# Fitting a minibinder to a helical surface of an archaeal PilT domain protein

The site on this archaeal PilT domain protein posed a problem of mixed chemistry. Aromatic and aliphatic side chains, including phenylalanines and a tryptophan, lay among acidic and other polar groups. Covering nonpolar surface is generally favorable, but burying a polar group without a partner has a cost, and a binder must reconcile the two.

Target sequence: MKVLLDTSLLLPTLGIEVERADKILKRLRDHELYYSDFSILECLWVVNSLKKKGKFDYDSFESGIKSILECYAKADINAEIVLKAFEIHEMGHKDIIDCLLYSTALHNNMKFASLDNELKKFVRNNNLEYIFFK

Starting binder, 68 residues: QTEEERAKLLALLFLLYIILNSSSGSSSSSSSFTKEEKKQIIEKMTKMVRKEFGDEEGDEFEKLAKLN

Backbone model:
């Protein structure tokens, strides 16, 4: 099936450890994996933060970026995706990047792989379509 | 402002860049934005920047959105 990866699930490919990511990544191995440019932007922001702390490994990052571009497909955005994301944000979910990622997955008929329990709870509580990869 | 708030502002600036550089009525039925869609989305982004980062930041964002 087609699965969009949340930012936290891209970070391990870039050499950045994320608690609880390895179990879900193991289950994702046989699926068609997608990424969003907004998650890549978030990854670059995390990398910039680590660079300021002297904890950045350029070789792992370079190798990881090449792996994502070669092995994953890009999920594009359009106006419908963006407008729905702002609607969800106006409903009360504070993180616009989460809203964009959820909307991207929804409109591309993908499951959304995420470790964000707050977003999952928000989706249930507001009767939005529950598209999270298990 | 926190690093997470700065990342959100950068995401909005990146979205603005995508919108301003997309062609209206592209040769395909792909993910291009109409003129009205661009205006609606930019208005929503500007309101969000004002709410989250203040009126000064919102004014600067709006100025950027008007550059060709």

At the start, the binder's first helix ran past target Trp45, Leu41, Phe38 and Ile97. A loop met target Asn78 and Ala79, and the second helix covered target Val82, Leu83 and Phe86. Every structure and outcome here came from a predictive model, and no binding was measured. Each step made substitutions in the binder and was compared with the running best, initially the starting design.

## Step 1: Lys44Val

Binder Lys44, in the second helix, lay against target Leu83 and Phe86 and formed a salt bridge with Glu90. Replacing it with valine left the score essentially unchanged, and lysine stayed. Valine touched only target Phe86, suggesting that the salt bridge contributed little, as is common for exposed ion pairs.

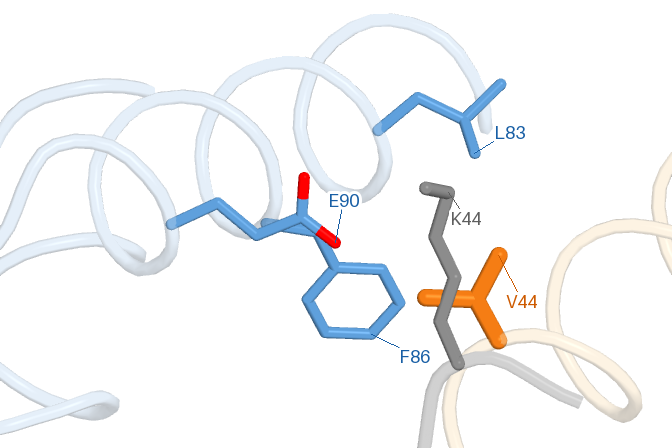
Lys44Val beside target Leu83, Phe86 and Glu90, with the old side chain gray, the new one orange and target residues blue. These views use one predicted model apiece and draw its polar contacts as dashes; a bond that most other predictions lack is treated as absent in the text.

## Step 2: Phe33Leu

In the binder's loop, Phe33 rested on target Asn78 and Ala79. Leucine was predicted to impair binding and was dropped. The model could not place the variant reliably, so its contacts are unknown. A broad, flat ring may cover this patch better than a smaller, branched chain.

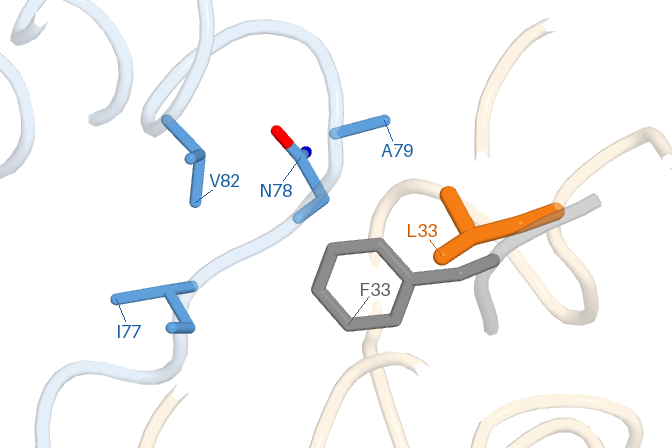
Phe33Leu with target Ile77, Asn78, Ala79 and Val82.

## Step 3: Phe14Leu and Leu15Glu

Both positions lay in the first helix, where Phe14 met target Asp37, Phe38 and Leu41, and Leu15 met target Phe38, Val82 and Phe86. The pair was computed to be unfavorable and was discarded. No dependable binding mode emerged. Burying a carboxylate among nonpolar groups is a plausible cause, although the lost ring could also have mattered.

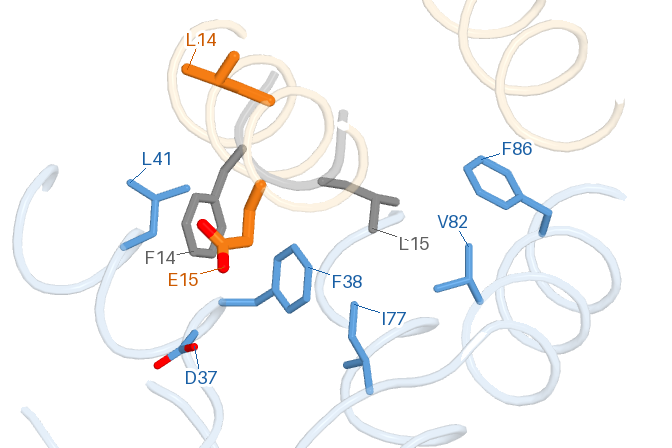
Phe14Leu and Leu15Glu laid onto the earlier design's pose, near target Asp37, Phe38, Leu41, Val82 and Phe86.

## Step 4: Leu12Lys

Binder Leu12, in the first helix, only grazed target Ile96. The lysine variant was inferior by the score, so leucine remained. Lys12 formed salt bridges with target Glu42 and Asp95 and touched Ile96 and Ile97, but the binder shifted, and its Glu3 and Arg6 lost interactions with target Trp45. The ion pairs perhaps failed to repay that rearrangement and the cost of stripping water from the charge.

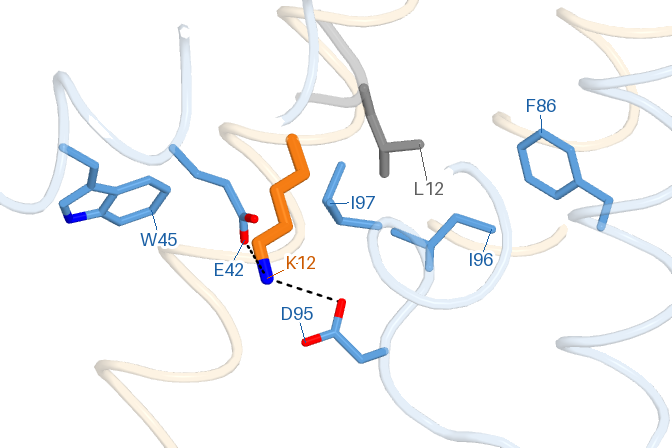
Leu12Lys among target Glu42, Asp95, Ile96 and Ile97.

## Step 5: Leu12Tyr and Met48Val

The marginal contact of Leu12 with target Ile96 was changed again, along with Met48, which reached target Phe86, His89 and Ile96 from the second helix. This combination was predicted to improve binding and became the running best.

Tyr12 lay against target Phe86 and Ile96, while Val48 kept Phe86 and His89 but gave up Ile96. The ring may have filled space opened by shortening the methionine, though neither substitution was tested alone.

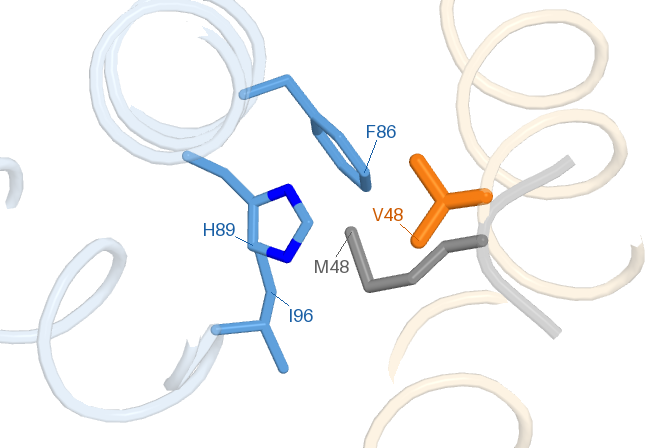
Met48Val with target Phe86, His89 and Ile96.

## Step 6: Leu15Phe and Phe33Trp

Leu15 sat among target Phe38, Val82 and Phe86, and Phe33 now touched target Asn78, Ala79 and Val82. Enlarging both was computed to be strongly unfavorable, and neither was kept.

Trp33 added target Ile77, but Phe15 lost Phe86. The binder moved, separating its Ala11 from target Ile97 and its Tyr12 from target Phe86. Extra bulk at either position may have pried apart a close fit.

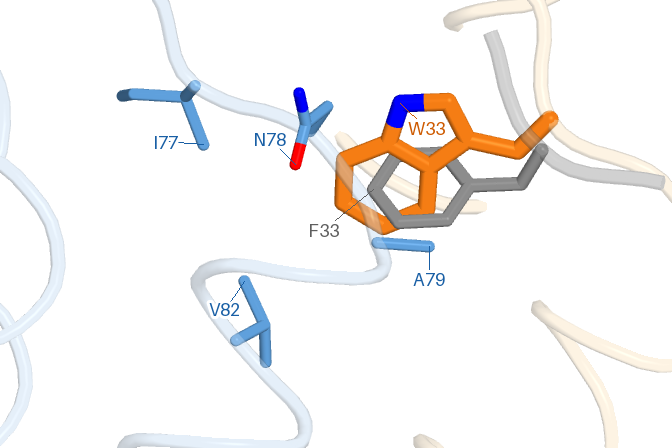
Phe33Trp beside target Ile77, Asn78, Ala79 and Val82.

## Step 7: Phe14Trp and Lys44Arg

Phe14 covered target Asp37, Phe38 and Leu41, while Lys44 touched target Leu83 and Phe86 and paired with Glu90. The variant was far inferior by the score and was set aside. Its placement was too uncertain to assign contacts. Since position 44 had tolerated valine, the bulky indole at position 14 is the likelier cause, though arginine cannot be cleared.

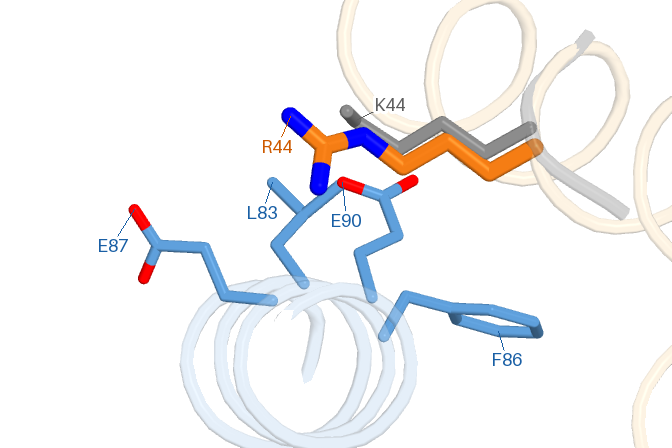
Lys44Arg near target Leu83, Phe86, Glu87 and Glu90.

## Step 8: Ala7Lys and Leu10Met

Early in the first helix, Ala7 touched target Trp45, and Leu10 brushed target Leu41 and Trp45. The double substitution was superior by the score and became the running best.

Lys7 lay against target Trp45, Met10 only skimmed it, and binder Tyr12 gained a hydrogen bond to target His89. Lysine's long hydrocarbon stem can cover more of an indole than alanine can, but the contacts do not settle which substitution helped.

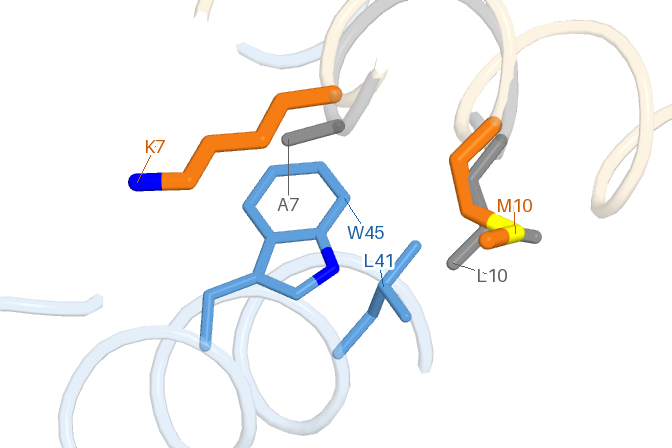
Ala7Lys and Leu10Met with target Leu41 and Trp45.

## Step 9: Lys7Trp and Phe14Tyr

Lys7 rested on target Trp45, and Phe14 on target Asp37, Phe38 and Leu41. Together, the substitutions were predicted to impair binding, leaving the running best in place.

Trp7 spread over target Leu41, Leu44 and Trp45, and Tyr14 hydrogen-bonded to target Asp37 but left Leu41. Binder Tyr12 lost its bond to target His89, and binder Phe33 lost target Ile77 and Val82. Local gains apparently came at the expense of fit elsewhere.

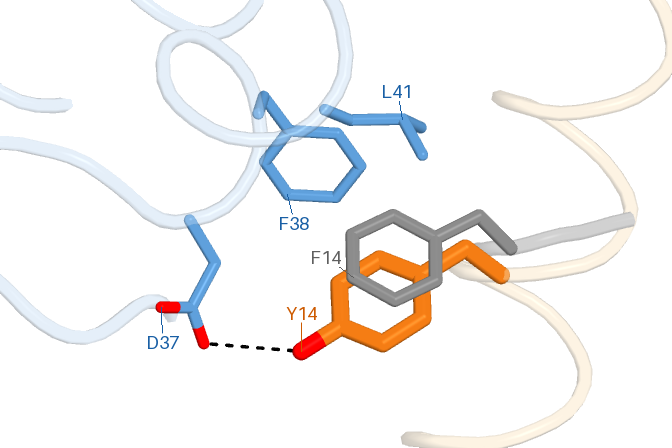
Phe14Tyr beside target Asp37, Phe38 and Leu41.

## Step 10: Phe14Tyr and Leu15Ile

Phe14 and Leu15 flanked target Phe38, the former also reaching Asp37 and Leu41, the latter Val82 and Phe86. These chemically modest substitutions were computed to be highly unfavorable and were not retained.

In the shifted complex, Tyr14 kept only target Leu41, and Ile15 traded target Val82 and Phe86 for Ile97. Binder Tyr12 lost target Phe86 and His89. Either the added hydroxyl or isoleucine's branching near the backbone could have disturbed the fit.

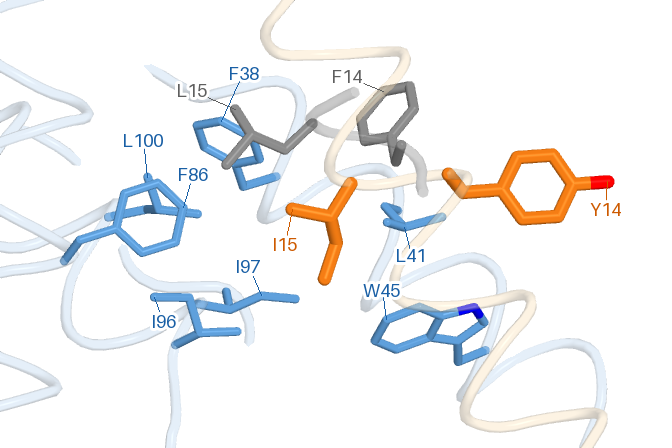
Phe14Tyr and Leu15Ile with target Phe38, Leu41, Phe86 and Ile97.

## Step 11: Leu15Asn and Gln40Arg

Leu15 occupied the patch formed by target Phe38, Val82 and Phe86, while Gln40, in the second helix, touched target Leu83. Predicted binding was severely impaired, and the pair was dropped.

Arg40 still met target Leu83, but Asn15 abandoned its patch for target Leu41 as the binder moved. A polar amide probably suited those nonpolar surroundings poorly, although the substitution was not isolated.

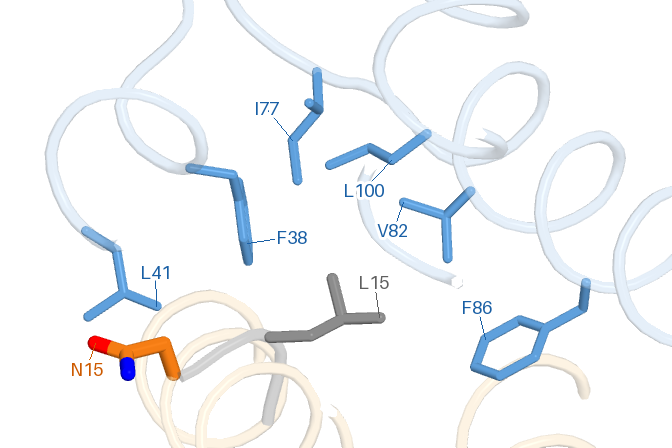
Leu15Asn among target Phe38, Leu41, Val82 and Phe86.

## Step 12: Ile18Gln

Farther along the first helix, Ile18 contacted target Phe38 and Ile77. Glutamine was roughly equivalent by the score, so isoleucine stayed. Gln18 exchanged those contacts for a hydrogen bond to target Asp37, suggesting that either kind of interaction could serve at this border between polar and nonpolar surface.

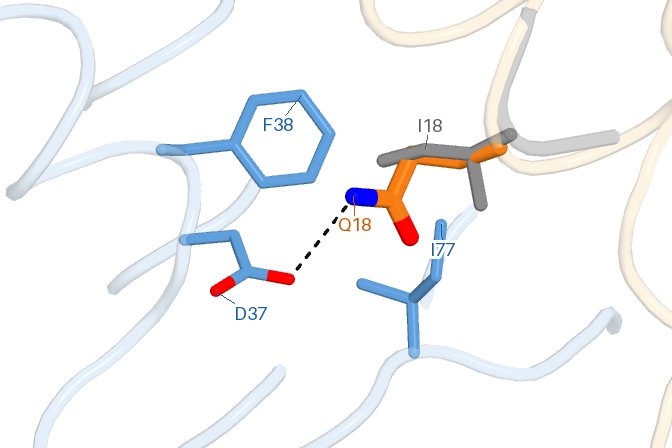
Ile18Gln with target Asp37, Phe38 and Ile77.

## Step 13: Lys8Gln

Lys8, in the first helix, had no persistent contact with the target in the running best. Glutamine was computed to be favorable and was carried forward.

Gln8 lay against target Asp95 and hydrogen-bonded both to it and to the backbone of Ile96. Binder Glu3 and Arg6 also settled against target Trp45, although binder Glu4 came near the like-charged target Asp95. An amide can both donate and accept hydrogen bonds, which probably suited this target loop better than lysine's long, mobile side chain.

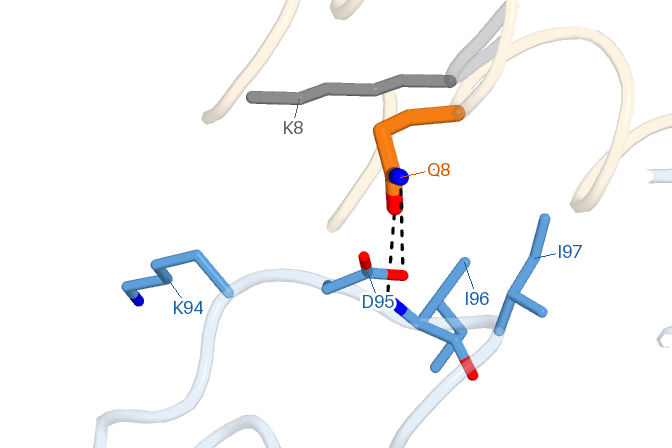
Lys8Gln beside target Lys94, Asp95, Ile96 and Ile97.

## Step 14: Ile19Val

Ile19, in the first helix, made no lasting contact with the target. Shortening it had no appreciable predicted effect, and the running best stood. Valine also stayed clear of the target, which probably explains the indifference, even though binder Leu15 picked up target Leu100.

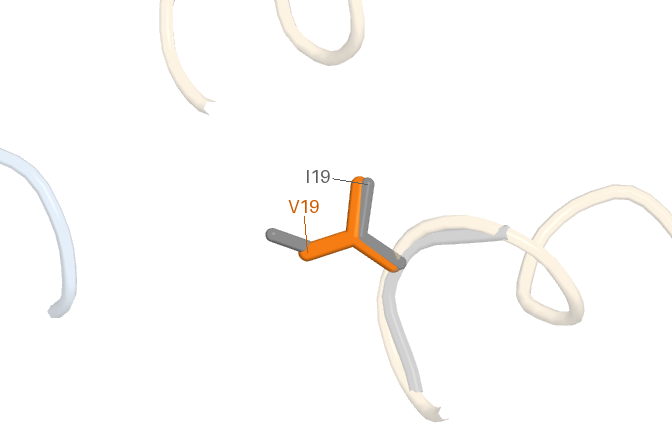
Ile19Val, with no target residue close enough to be drawn.

## Step 15: Lys7Val and Gln8Trp

By now Lys7 both covered target Trp45 and formed a salt bridge with Glu42, while Gln8 bonded to target Asp95 and the Ile96 backbone. The variant proved inferior by the score and was discarded.

Val7 kept only target Trp45. Trp8 touched target Lys94, Asp95 and Ile96 and still bonded to Asp95, but not to the Ile96 backbone. Losing either that backbone bond or the salt bridge could have outweighed the added surface.

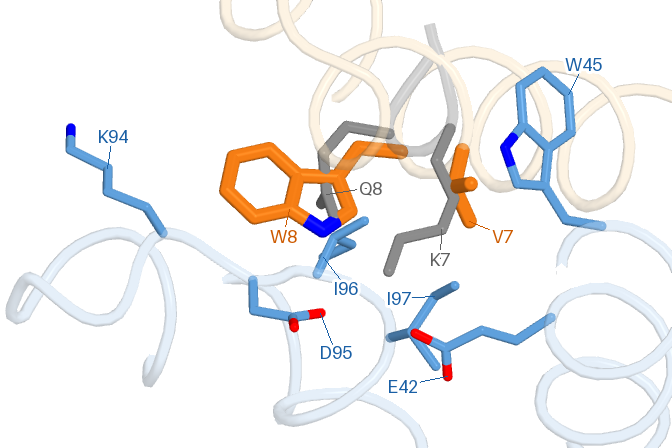
Lys7Val and Gln8Trp with target Glu42, Trp45, Lys94, Asp95 and Ile96.

## Step 16: Asn21Glu and Glu37Asp

Binder Asn21, in the first helix, did not engage the target, and binder Glu37, in the second, touched target Ala79. The pair was computed to be about neutral and was not adopted. Glu21 found no partner and the shorter binder Asp37 still reached target Ala79, so the interface hardly changed.

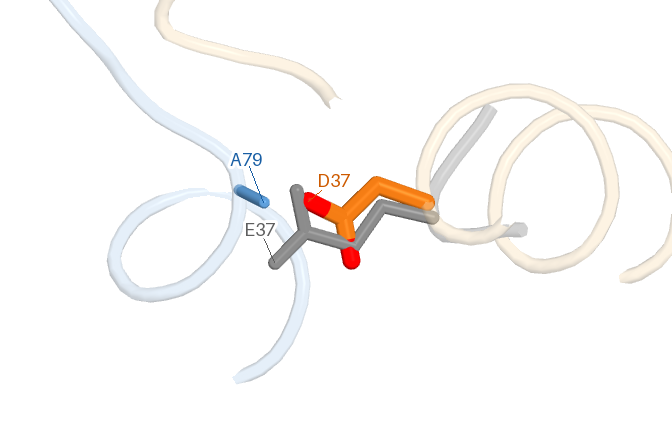
Glu37Asp next to target Ala79.

## Step 17: Met45Ile and Lys51Arg

In the second helix, Met45 leaned on target Phe86, and Lys51 had no regular partner on the target. The score barely moved, and both original residues stayed. Ile45 preserved the Phe86 contact, while Arg51 formed a salt bridge with target Glu90 that may have been too exposed to matter.

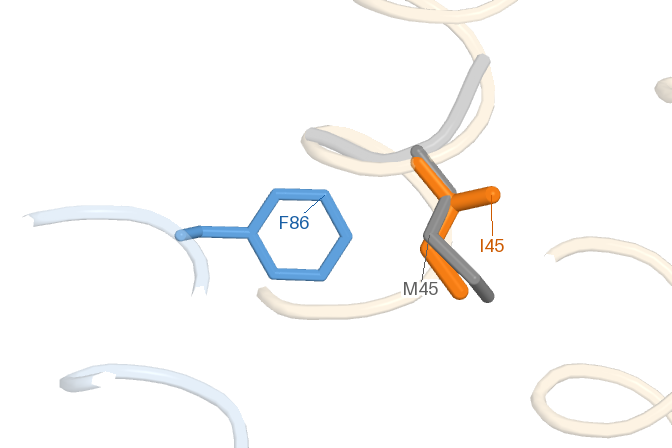
Met45Ile against target Phe86.

## Step 18: Lys51Arg and Leu64Ile

Neither Lys51 nor Leu64, in the third helix, consistently touched the target. Predicted binding was much the same, so the running best held. Arg51 again paired with target Glu90, and Ile64 remained outside the interface.

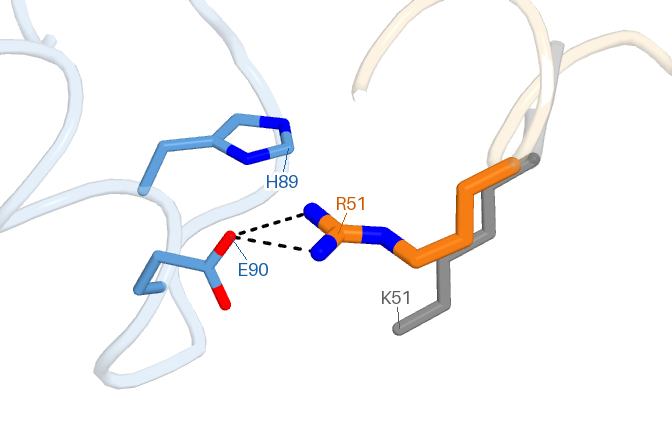
Lys51Arg near target His89 and Glu90.

## Step 19: Asn21Glu and Lys51Arg

Asn21 and Lys51 both lacked stable target contacts. This variant was neither superior nor inferior by the score and was not taken up. Glu21 stayed unpaired, while Arg51 bridged to target Glu90 but also approached the positive Lys94. With three different companion substitutions, this salt bridge had brought no evident gain.

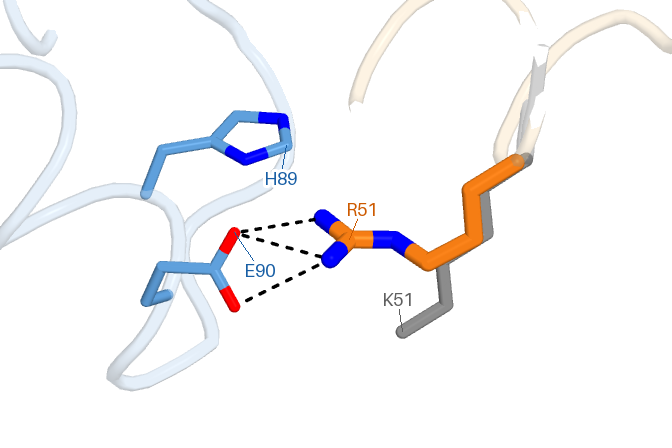
Lys51Arg alongside target His89 and Glu90.

## What this target wants from a binder

The overall best design came from step 13 and carried Ala7Lys, Lys8Gln, Leu10Met, Leu12Tyr and Met48Val. It was far superior to the start by the score, and its interface was predicted with confidence.

Final binder: QTEEERKQLMAYLFLLYIILNSSSGSSSSSSSFTKEEKKQIIEKMTKVVRKEFGDEEGDEFEKLAKLN

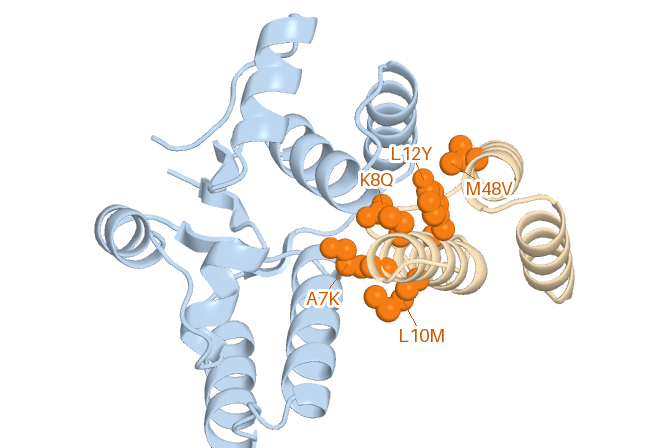
The whole final complex, with the target pale blue, the binder pale orange and side chains that differ from the start as orange spheres.

The predictions favored a closely fitted nonpolar center, with binder Phe14 over target Phe38 and Leu41, and binder Leu15 among target Phe38, Val82 and Phe86. Every variant altering either position fared worse, though each carried two substitutions. In the binder's loop, position 33 preferred phenylalanine to leucine beside target Ile77, Asn78, Ala79 and Val82.

Around that center, the predictions favored binder Tyr12, covering target Phe86 and Ile96 and bonding to His89, together with a compact Val48. Binder Lys7 and Met10 were favored as a pair beside target Trp45. The clearest single gain was the neutral amide of binder Gln8, bonded to target Asp95 and the Ile96 backbone. On the second helix, binder Ile41 and Met45 supplied further nonpolar cover, while positions 18, 44 and 51 tolerated some variation.

The predictions argued against extra bulk or polarity at binder positions 14 and 15, and against lysine at position 12. They gave little reason to pursue salt bridges to target Glu90, or to accept any new contact that displaced the binder from the nonpolar center.